# Reshaping a nanobody against a plasmid maintenance system killer protein

The target was a plasmid maintenance system killer protein from Bacillota, possibly a single domain of it.

Target sequence: MEVRYKTKKLKKICENFQLAQKEFGQDIAKKLFQRLNELKAAKSLYDISRLPATGFHKLEGSRKGQYAVYLVHPFRLVFKPITISENQTQDEIDLSKIVIIQIEEVIDYHGKEKR

Starting nanobody: QVQLQESGGGLVQPGGSLRLSCAASGFTFSDYLMRWYRQAPGEEREFVAFISLSGAITNYADSVKGRFTISRDNGKNTLYLQMNSLKPEDTAVYFCVAHRLFGDKSWGQGTQVTVSS

Folding the sequences together gives this model.
């Protein structure tokens, strides 16, 4: 797939392993680059959804319309589709039609405990 | 041994500002990912903010985005939280948290922030 980046800073980190390692340490940086390589090699987001080890899932709430894959717990890589046919999701999302994504951020998913 | 000491809490009116500090010792501060958590009475601990090793990457809980700023000074072994536009809902004990990726989290003692008229 074509992979884009939300910011120049994020692009620099995601395109330079030494910068990623400097920001997150070696193990997160290795996994980040593994996930980016998988995303770039996939024909569509459907292919990613078939890789259980990625932990691919939809996000909810304020991040509705975004997706994530696991890095090293509790970190996740968040991205969103960038498609001409975004309105083709009016009934349901066809992952096989998603061929361009934008990386939004690397997040620490230690959010509020639900109970 | 990891030691974390928060300071800068207090009583403030709605719309006010506070700056929390967390002094760190007993470990190589620049090797630790850092977080702020908070806990209101009768609530579970809630994530507030995260900062990467050099500080180049940050993220925030939705409830504090645009109002709070996490930063760190690795030369002074200190983590900061600048809190602006404070609301009564921000009243809580705020905790500094140091995390090694494959290690345990280390928690500070907390500092009380109270937002009321």
């Amino acid at each position: 797939m074509e992979v884009r980046y939300k910011t120049k800073k994020l692009k620099k980190i995601c395109e330079n392993f030494q910068l990623a390692q400097k920001e997150f340490g070696q193990d997160i940086a290795k996994k980040l680059f593994q996930r980016l390589n998988e995303l770039k090699a996939a024909k569509s987001l459907y292919d990613i959804s078939r890789l259980p080890a990625t932990g691919f899932h939809k996000l909810e709430g304020s991040r509705k319309g975004q997706y994530a894959v696991y890095l090293v717990h509790p970190f996740r890589l968040v991205f969103k589709p960038i498609t001409i046919s975004e309105n083709q999701t009016q009934d349901e999302i066809d992952l096989s039609k998603i061929v361009i994504i934008q990386i939004e951020e690397v997040i620490d998913y230690h959010g509020k405990e639900k109970r | 041994q990891v030691q974390l000491q928060e300071s800068g809490g207090g009583l403030v009116q709605p719309g006010g500002s506070l700056r929390l500090s967390c002094a760190a010792s007993g470990f190589t501060f620049s090797d630790y990912l850092m977080r702020w958590y908070r806990q209101a009475p009768g609530e579970e601990r809630e994530f507030v903010a995260f900062i990467s090793l050099s500080g180049a990457i940050t993220n925030y809980a939705d409830s504090v985005k645009g109002r709070f700023t996490i930063s760190r000074d690795n030369g002074k072994n200190t983590l900061y939280l600048q809190m602006n536009s404070l609301k009564p809902e921000d009243t809580a004990v705020y905790f500094c948290v140091a995390h090694r990726l494959f290690g345990d989290k280390s928690w500070g003692q907390g500092t009380q922030v109270t937002v009321s008229s």

Every structure here was modelled, and every gain, loss or tie in binding was computed, not measured. Numbering runs sequentially along each chain, not by an antibody scheme.

The nanobody's CDR2 sat against a target helix end, with Ser52, Leu53, Ser54 and Ala56 hydrogen bonding to target Glu23. Further along, Ile57 rested on target Ile13 and Phe24, and Asn59 reached the strand at target Val106 and Ile107. The binder's Leu33 and Phe50 covered target Phe75, while Arg35 formed a salt bridge with target Asp108. From CDR3, Leu101 and Phe102 lay against target Asp27 and Val72.

## Variant 1

With p.Ser54Met + p.Asn59Ser, predicted binding was essentially unchanged. In CDR2, Met54 traded the serine's hydrogen bond to target Glu23 for a backbone bond and packing against Lys22 and Glu23. Ser59 still touched target Ile107 but lost the bond to Val106. Gains and losses may have cancelled, and the start remained the working design.

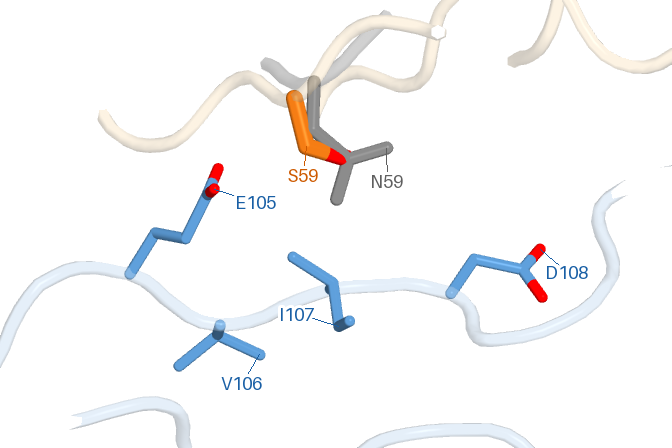
The p.Asn59Ser edit beside target Glu105 to Asp108, with the old side chain gray, the new one orange and target residues blue. These views use one predicted model apiece and draw its polar contacts as dashes; only those that persist from model to model count as bonds in the text.

## Variant 2

The pair p.Phe50Arg + p.Asn59Phe ranked far lower, with no reliable pose. Phe50 had covered target Phe75 and Asp108, and Asn59 had bonded to the Val106 backbone. Putting charge against an aromatic ring and removing a polar anchor could each have been costly.

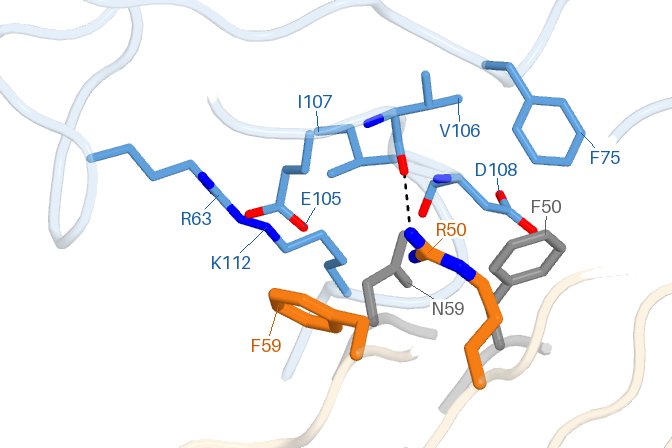
The p.Phe50Arg + p.Asn59Phe edits near target Phe75 and Glu105 to Asp108.

## Variant 3

Predicted affinity decreased with p.Leu53Lys + p.Ser54Gly + p.Ile57Val. These CDR2 positions had contacted target Glu23, Ile13 and Phe24, but the variant could not be placed confidently, so contacts offered no explanation.

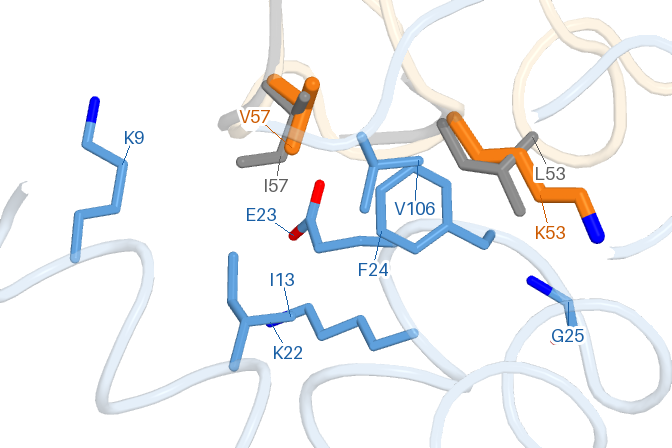
The p.Leu53Lys and p.Ile57Val edits laid onto the earlier pose, near target Ile13, Glu23 and Phe24.

## Variant 4

The combination p.Leu53Tyr + p.Gly55Lys was predicted to be very harmful, and its pose was uncertain. Leu53 had paired backbones with target Glu23, which Gly55 only grazed. Two larger side chains may have distorted this closely fitted loop.

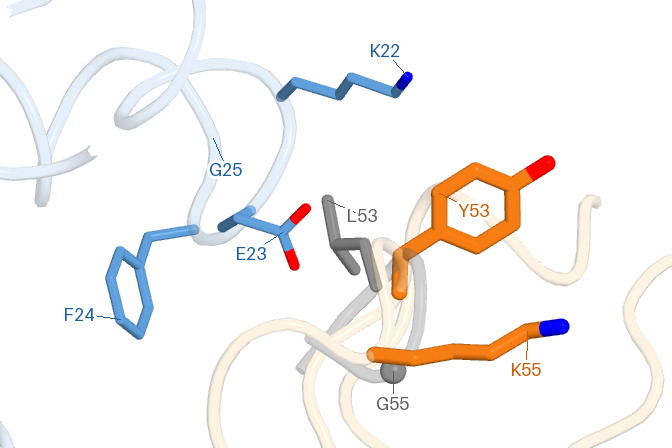
The p.Leu53Tyr + p.Gly55Lys edits laid onto the earlier pose, beside target Lys22 to Gly25.

## Variant 5

With p.Ser54Gly + p.Ala56Leu + p.Ile57Val, predicted affinity increased greatly, and this became the working design. Gly54 bonded to target Glu23 through its backbone, as Gly55 now did. Leu56 kept alanine's contacts and reached target Leu19, while the shorter Val57 held Phe24 but released Ile13. The unedited Asn59 gained bonds to target Glu105 and the Asp108 backbone.

Variant 3 shared the glycine and valine, suggesting that the difference lay in gaining Leu56, avoiding Lys53, or both.

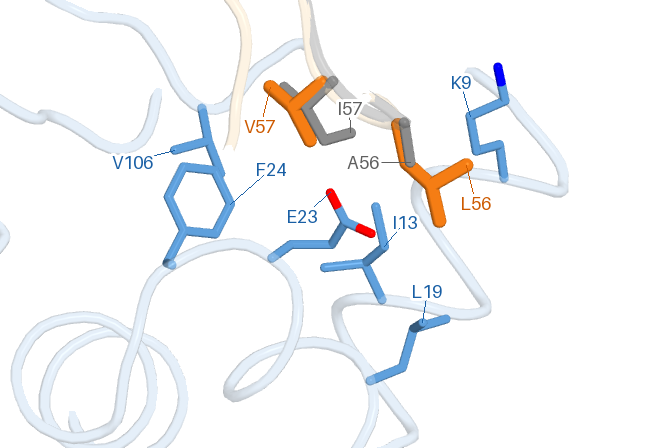
The p.Ala56Leu and p.Ile57Val edits near target Ile13, Leu19, Glu23 and Phe24.

## Variant 6

Next, p.Leu56Asn + p.Asn59Tyr ranked much worse than the working design, without a dependable pose. Asparagine was probably a poor partner for target Leu19, and a tyrosine ring was unlikely to reproduce Asn59's bonds to target Glu105, Val106 and Asp108.

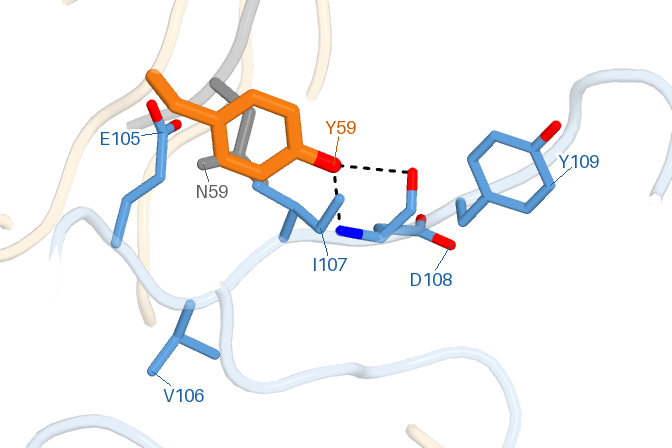
The p.Asn59Tyr edit beside the target stretch from Glu105 to Tyr109.

## Variant 7

Predicted binding was sharply reduced by p.Leu33Pro + p.Phe102Val, and no convincing pose emerged. Leu33 in CDR1 had touched target Phe75, and Phe102 in CDR3 had covered Asp27 and Val72. Both replacements offered less packing surface, and proline may also have strained the backbone.

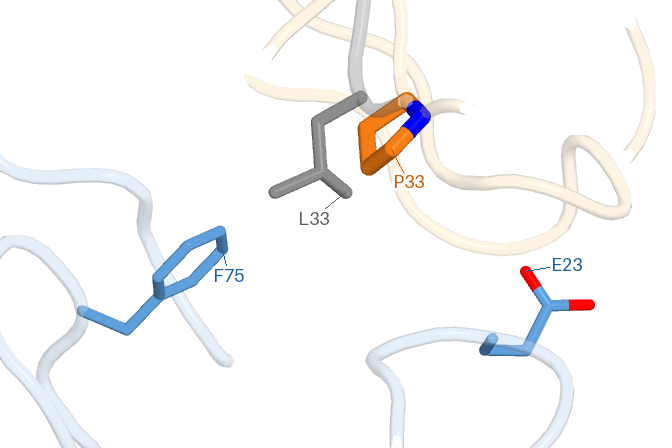
The p.Leu33Pro edit near target Glu23 and Phe75.

## Variant 8

The edits p.Leu53Met + p.Phe102Tyr ranked higher and were carried forward. Met53 preserved the backbone pairing with target Glu23 and extended its packing to Gly25. Tyr102 kept the ring against target Asp27 and Val72 and added a hydrogen bond to Asp27, a natural partner for a hydroxyl. Either addition could have helped.

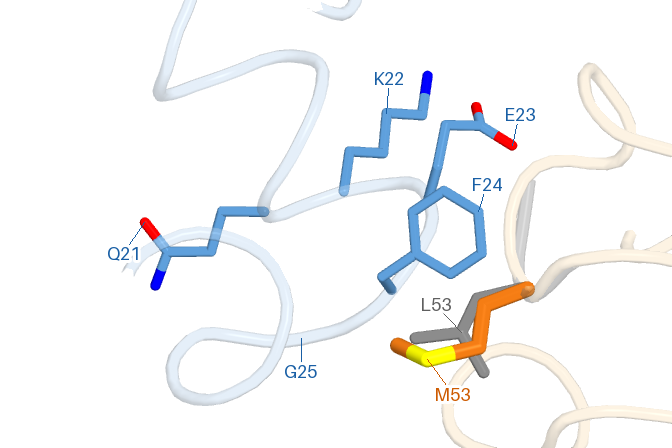
The p.Leu53Met edit beside target Gln21 to Gly25.

## Variant 9

Together, p.Leu33Ile + p.Phe50Leu were predicted to be harmful. Both binder residues still touched target Phe75, and Leu50 retained Asp108, but it no longer reached Phe24. An aliphatic chain may have filled this aromatic patch less well than the ring had.

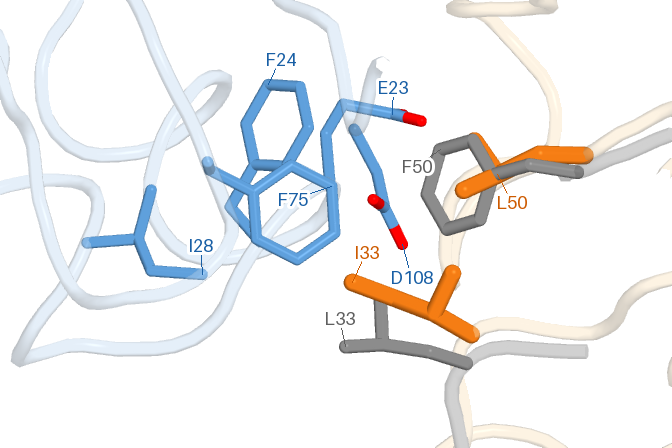
The p.Leu33Ile + p.Phe50Leu edits near target Phe24, Phe75 and Asp108.

## Variant 10

With p.Leu56Ser + p.Asn59Ala, predicted affinity decreased steeply. Ser56 added a hydrogen bond to target Glu23 but gave up Leu19. Ala59 kept only its contact with target Ile107, losing all its hydrogen bonds. One extra bond to the glutamate apparently could not repay those losses.

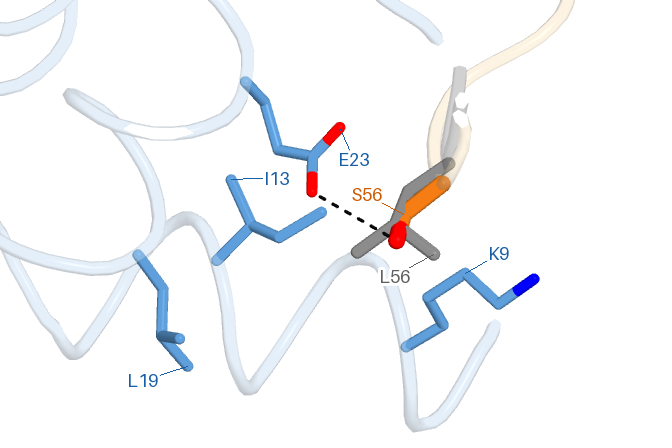
The p.Leu56Ser edit near target Leu19 and Glu23.

## Variant 11

The triple edit p.Ser52Gly + p.Gly55Ser + p.Leu101Gln ranked far worse. Gly52 lost serine's hydrogen bond to target Glu23, while Ser55 simply kept the existing backbone bond. Gln101 left target Ile28 and Val72 for Gly25 and a bond to Asp27, and binder Tyr102 also slipped off Val72. Both a polar anchor and hydrophobic cover had gone, so either might have mattered.

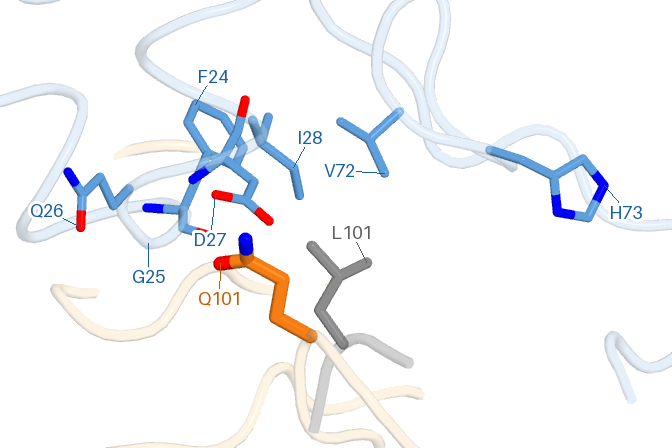
The p.Leu101Gln edit near target Gly25, Asp27, Ile28 and Val72.

## Variant 12

Predicted binding improved with p.Leu33Phe + p.Arg100Gln, making this the working design. Where leucine had touched only target Phe75, Phe33 spanned Phe24, Ile28 and Phe75, a hydrophobic cluster well suited to a ring. Binder Leu101 also gained target Phe75, and binder Lys105 formed a salt bridge with target Glu113. Neither residue at CDR3 position 100 made lasting contact, although an indirect contribution remained possible.

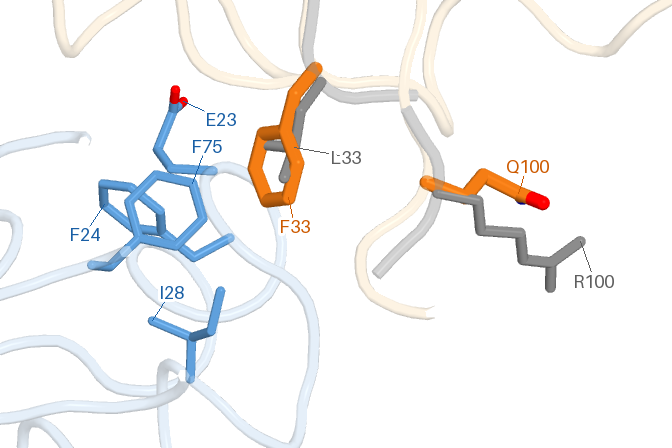
The p.Leu33Phe + p.Arg100Gln edits, with target Phe24, Ile28 and Phe75.

## Variant 13

The pair p.Gly54Asn + p.Asn59Ser ranked much lower. Asn54 kept the backbone bond to target Glu23 and added one to the Lys22 backbone, but Ser59 merely brushed target Glu105 to Asp108. Serine had been tolerated in variant 1, perhaps because Asn59 then had fewer bonds to lose. Replacing Gly54 may also have strained the loop.

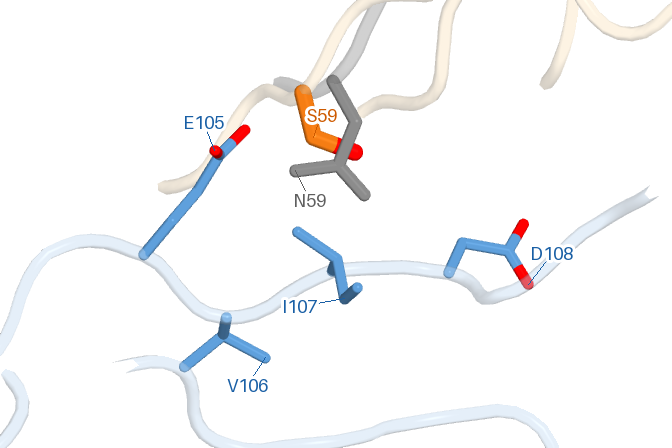
The p.Asn59Ser edit beside target Glu105 to Asp108.

## Variant 14

Combining p.Phe50Lys + p.Leu56Tyr + p.Tyr102His greatly reduced predicted binding, and the pose shifted. Lys50 left target Phe75 and formed a salt bridge with Asp108, while binder Arg35 lost its own. Tyr56 exchanged target Leu19 for Lys9, Leu10 and Ile13. His102 abandoned target Asp27 and Val72 for the His73 backbone. The new contacts seemingly came at the expense of better ones.

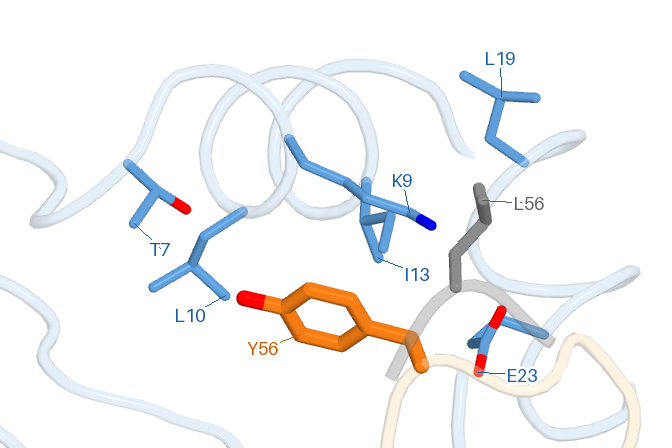
The p.Leu56Tyr edit near target Lys9, Leu10, Ile13 and Leu19.

## Variant 15

Predicted affinity decreased markedly with p.Phe33Tyr + p.Gly54Arg + p.Tyr102Phe. Tyr33 bonded to the backbone of target Phe24 but lost Ile28. Arg54 kept the backbone bond to target Glu23 and lay against Lys22, a like charge. Phe102 retained its packing but lacked the hydroxyl that had bonded to target Asp27. No single edit could be blamed.

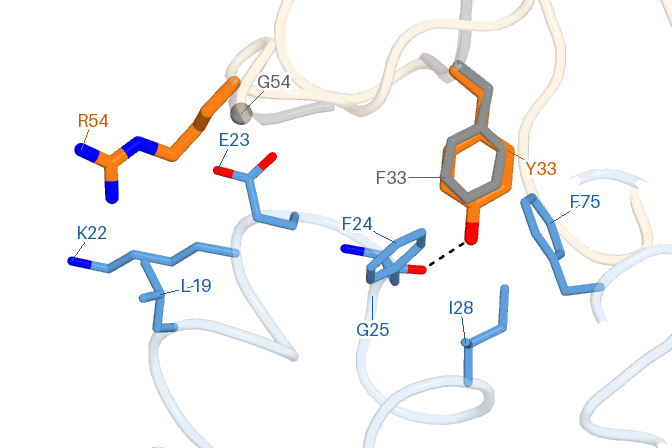
The p.Phe33Tyr and p.Gly54Arg edits near target Lys22, Glu23, Phe24 and Ile28.

## Variant 16

The edits p.Phe33Tyr + p.Lys105Asp ranked worse. Tyr33 again traded target Ile28 for a bond to the Phe24 backbone, suggesting that the hydroxyl drew the ring away from part of the cluster. In CDR3, Asp105 lost lysine's salt bridge to target Glu113, as expected from reversing the charge.

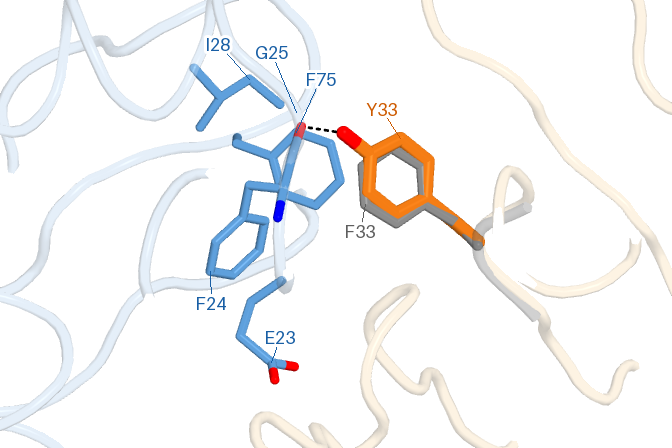
The p.Phe33Tyr edit near target Phe24, Ile28 and Phe75.

## What the target wants from a binder

Variant 12 was the best design overall, ranking far above the start with a confidently predicted interface. It carried p.Leu33Phe + p.Leu53Met + p.Ser54Gly + p.Ala56Leu + p.Ile57Val + p.Arg100Gln + p.Phe102Tyr.

Final nanobody: QVQLQESGGGLVQPGGSLRLSCAASGFTFSDYFMRWYRQAPGEEREFVAFISMGGLVTNYADSVKGRFTISRDNGKNTLYLQMNSLKPEDTAVYFCVAHQLYGDKSWGQGTQVTVSS

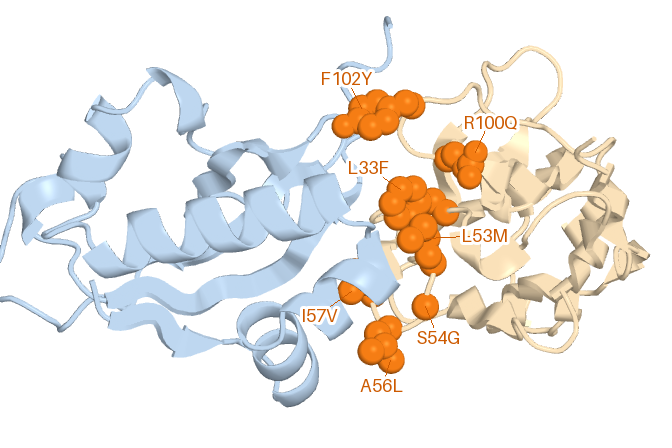
The final complex, with the target pale blue, the binder pale orange and side chains that differ from the start as orange spheres.

The predictions favored a CDR2 that wrapped target Glu23 in hydrogen bonds, using Ser52 and the backbone of residues 53 to 56, with glycines at 54 and 55. Around it, moderate hydrophobic side chains fitted: Met53 and Val57 on target Phe24, and Leu56 on Leu19.

The target's hydrophobic patch of Phe24, Ile28, Val72 and Phe75 was best covered by phenylalanines at binder positions 33 and 50 and leucine at 101. Its acidic surroundings suited specific partners: binder Asn59 for Glu105 and the neighbouring backbone, Tyr102 for Asp27, Arg35 for Asp108 and Lys105 for Glu113.

Because edits came in groups, individual roles remained inferences. Still, the predictions argued against positive charge at binder position 50, bulk at 55, polar residues at 56, and giving up Asn59 once its bonds had formed. Above all, they disfavored designs that bought a new polar contact by surrendering hydrophobic packing.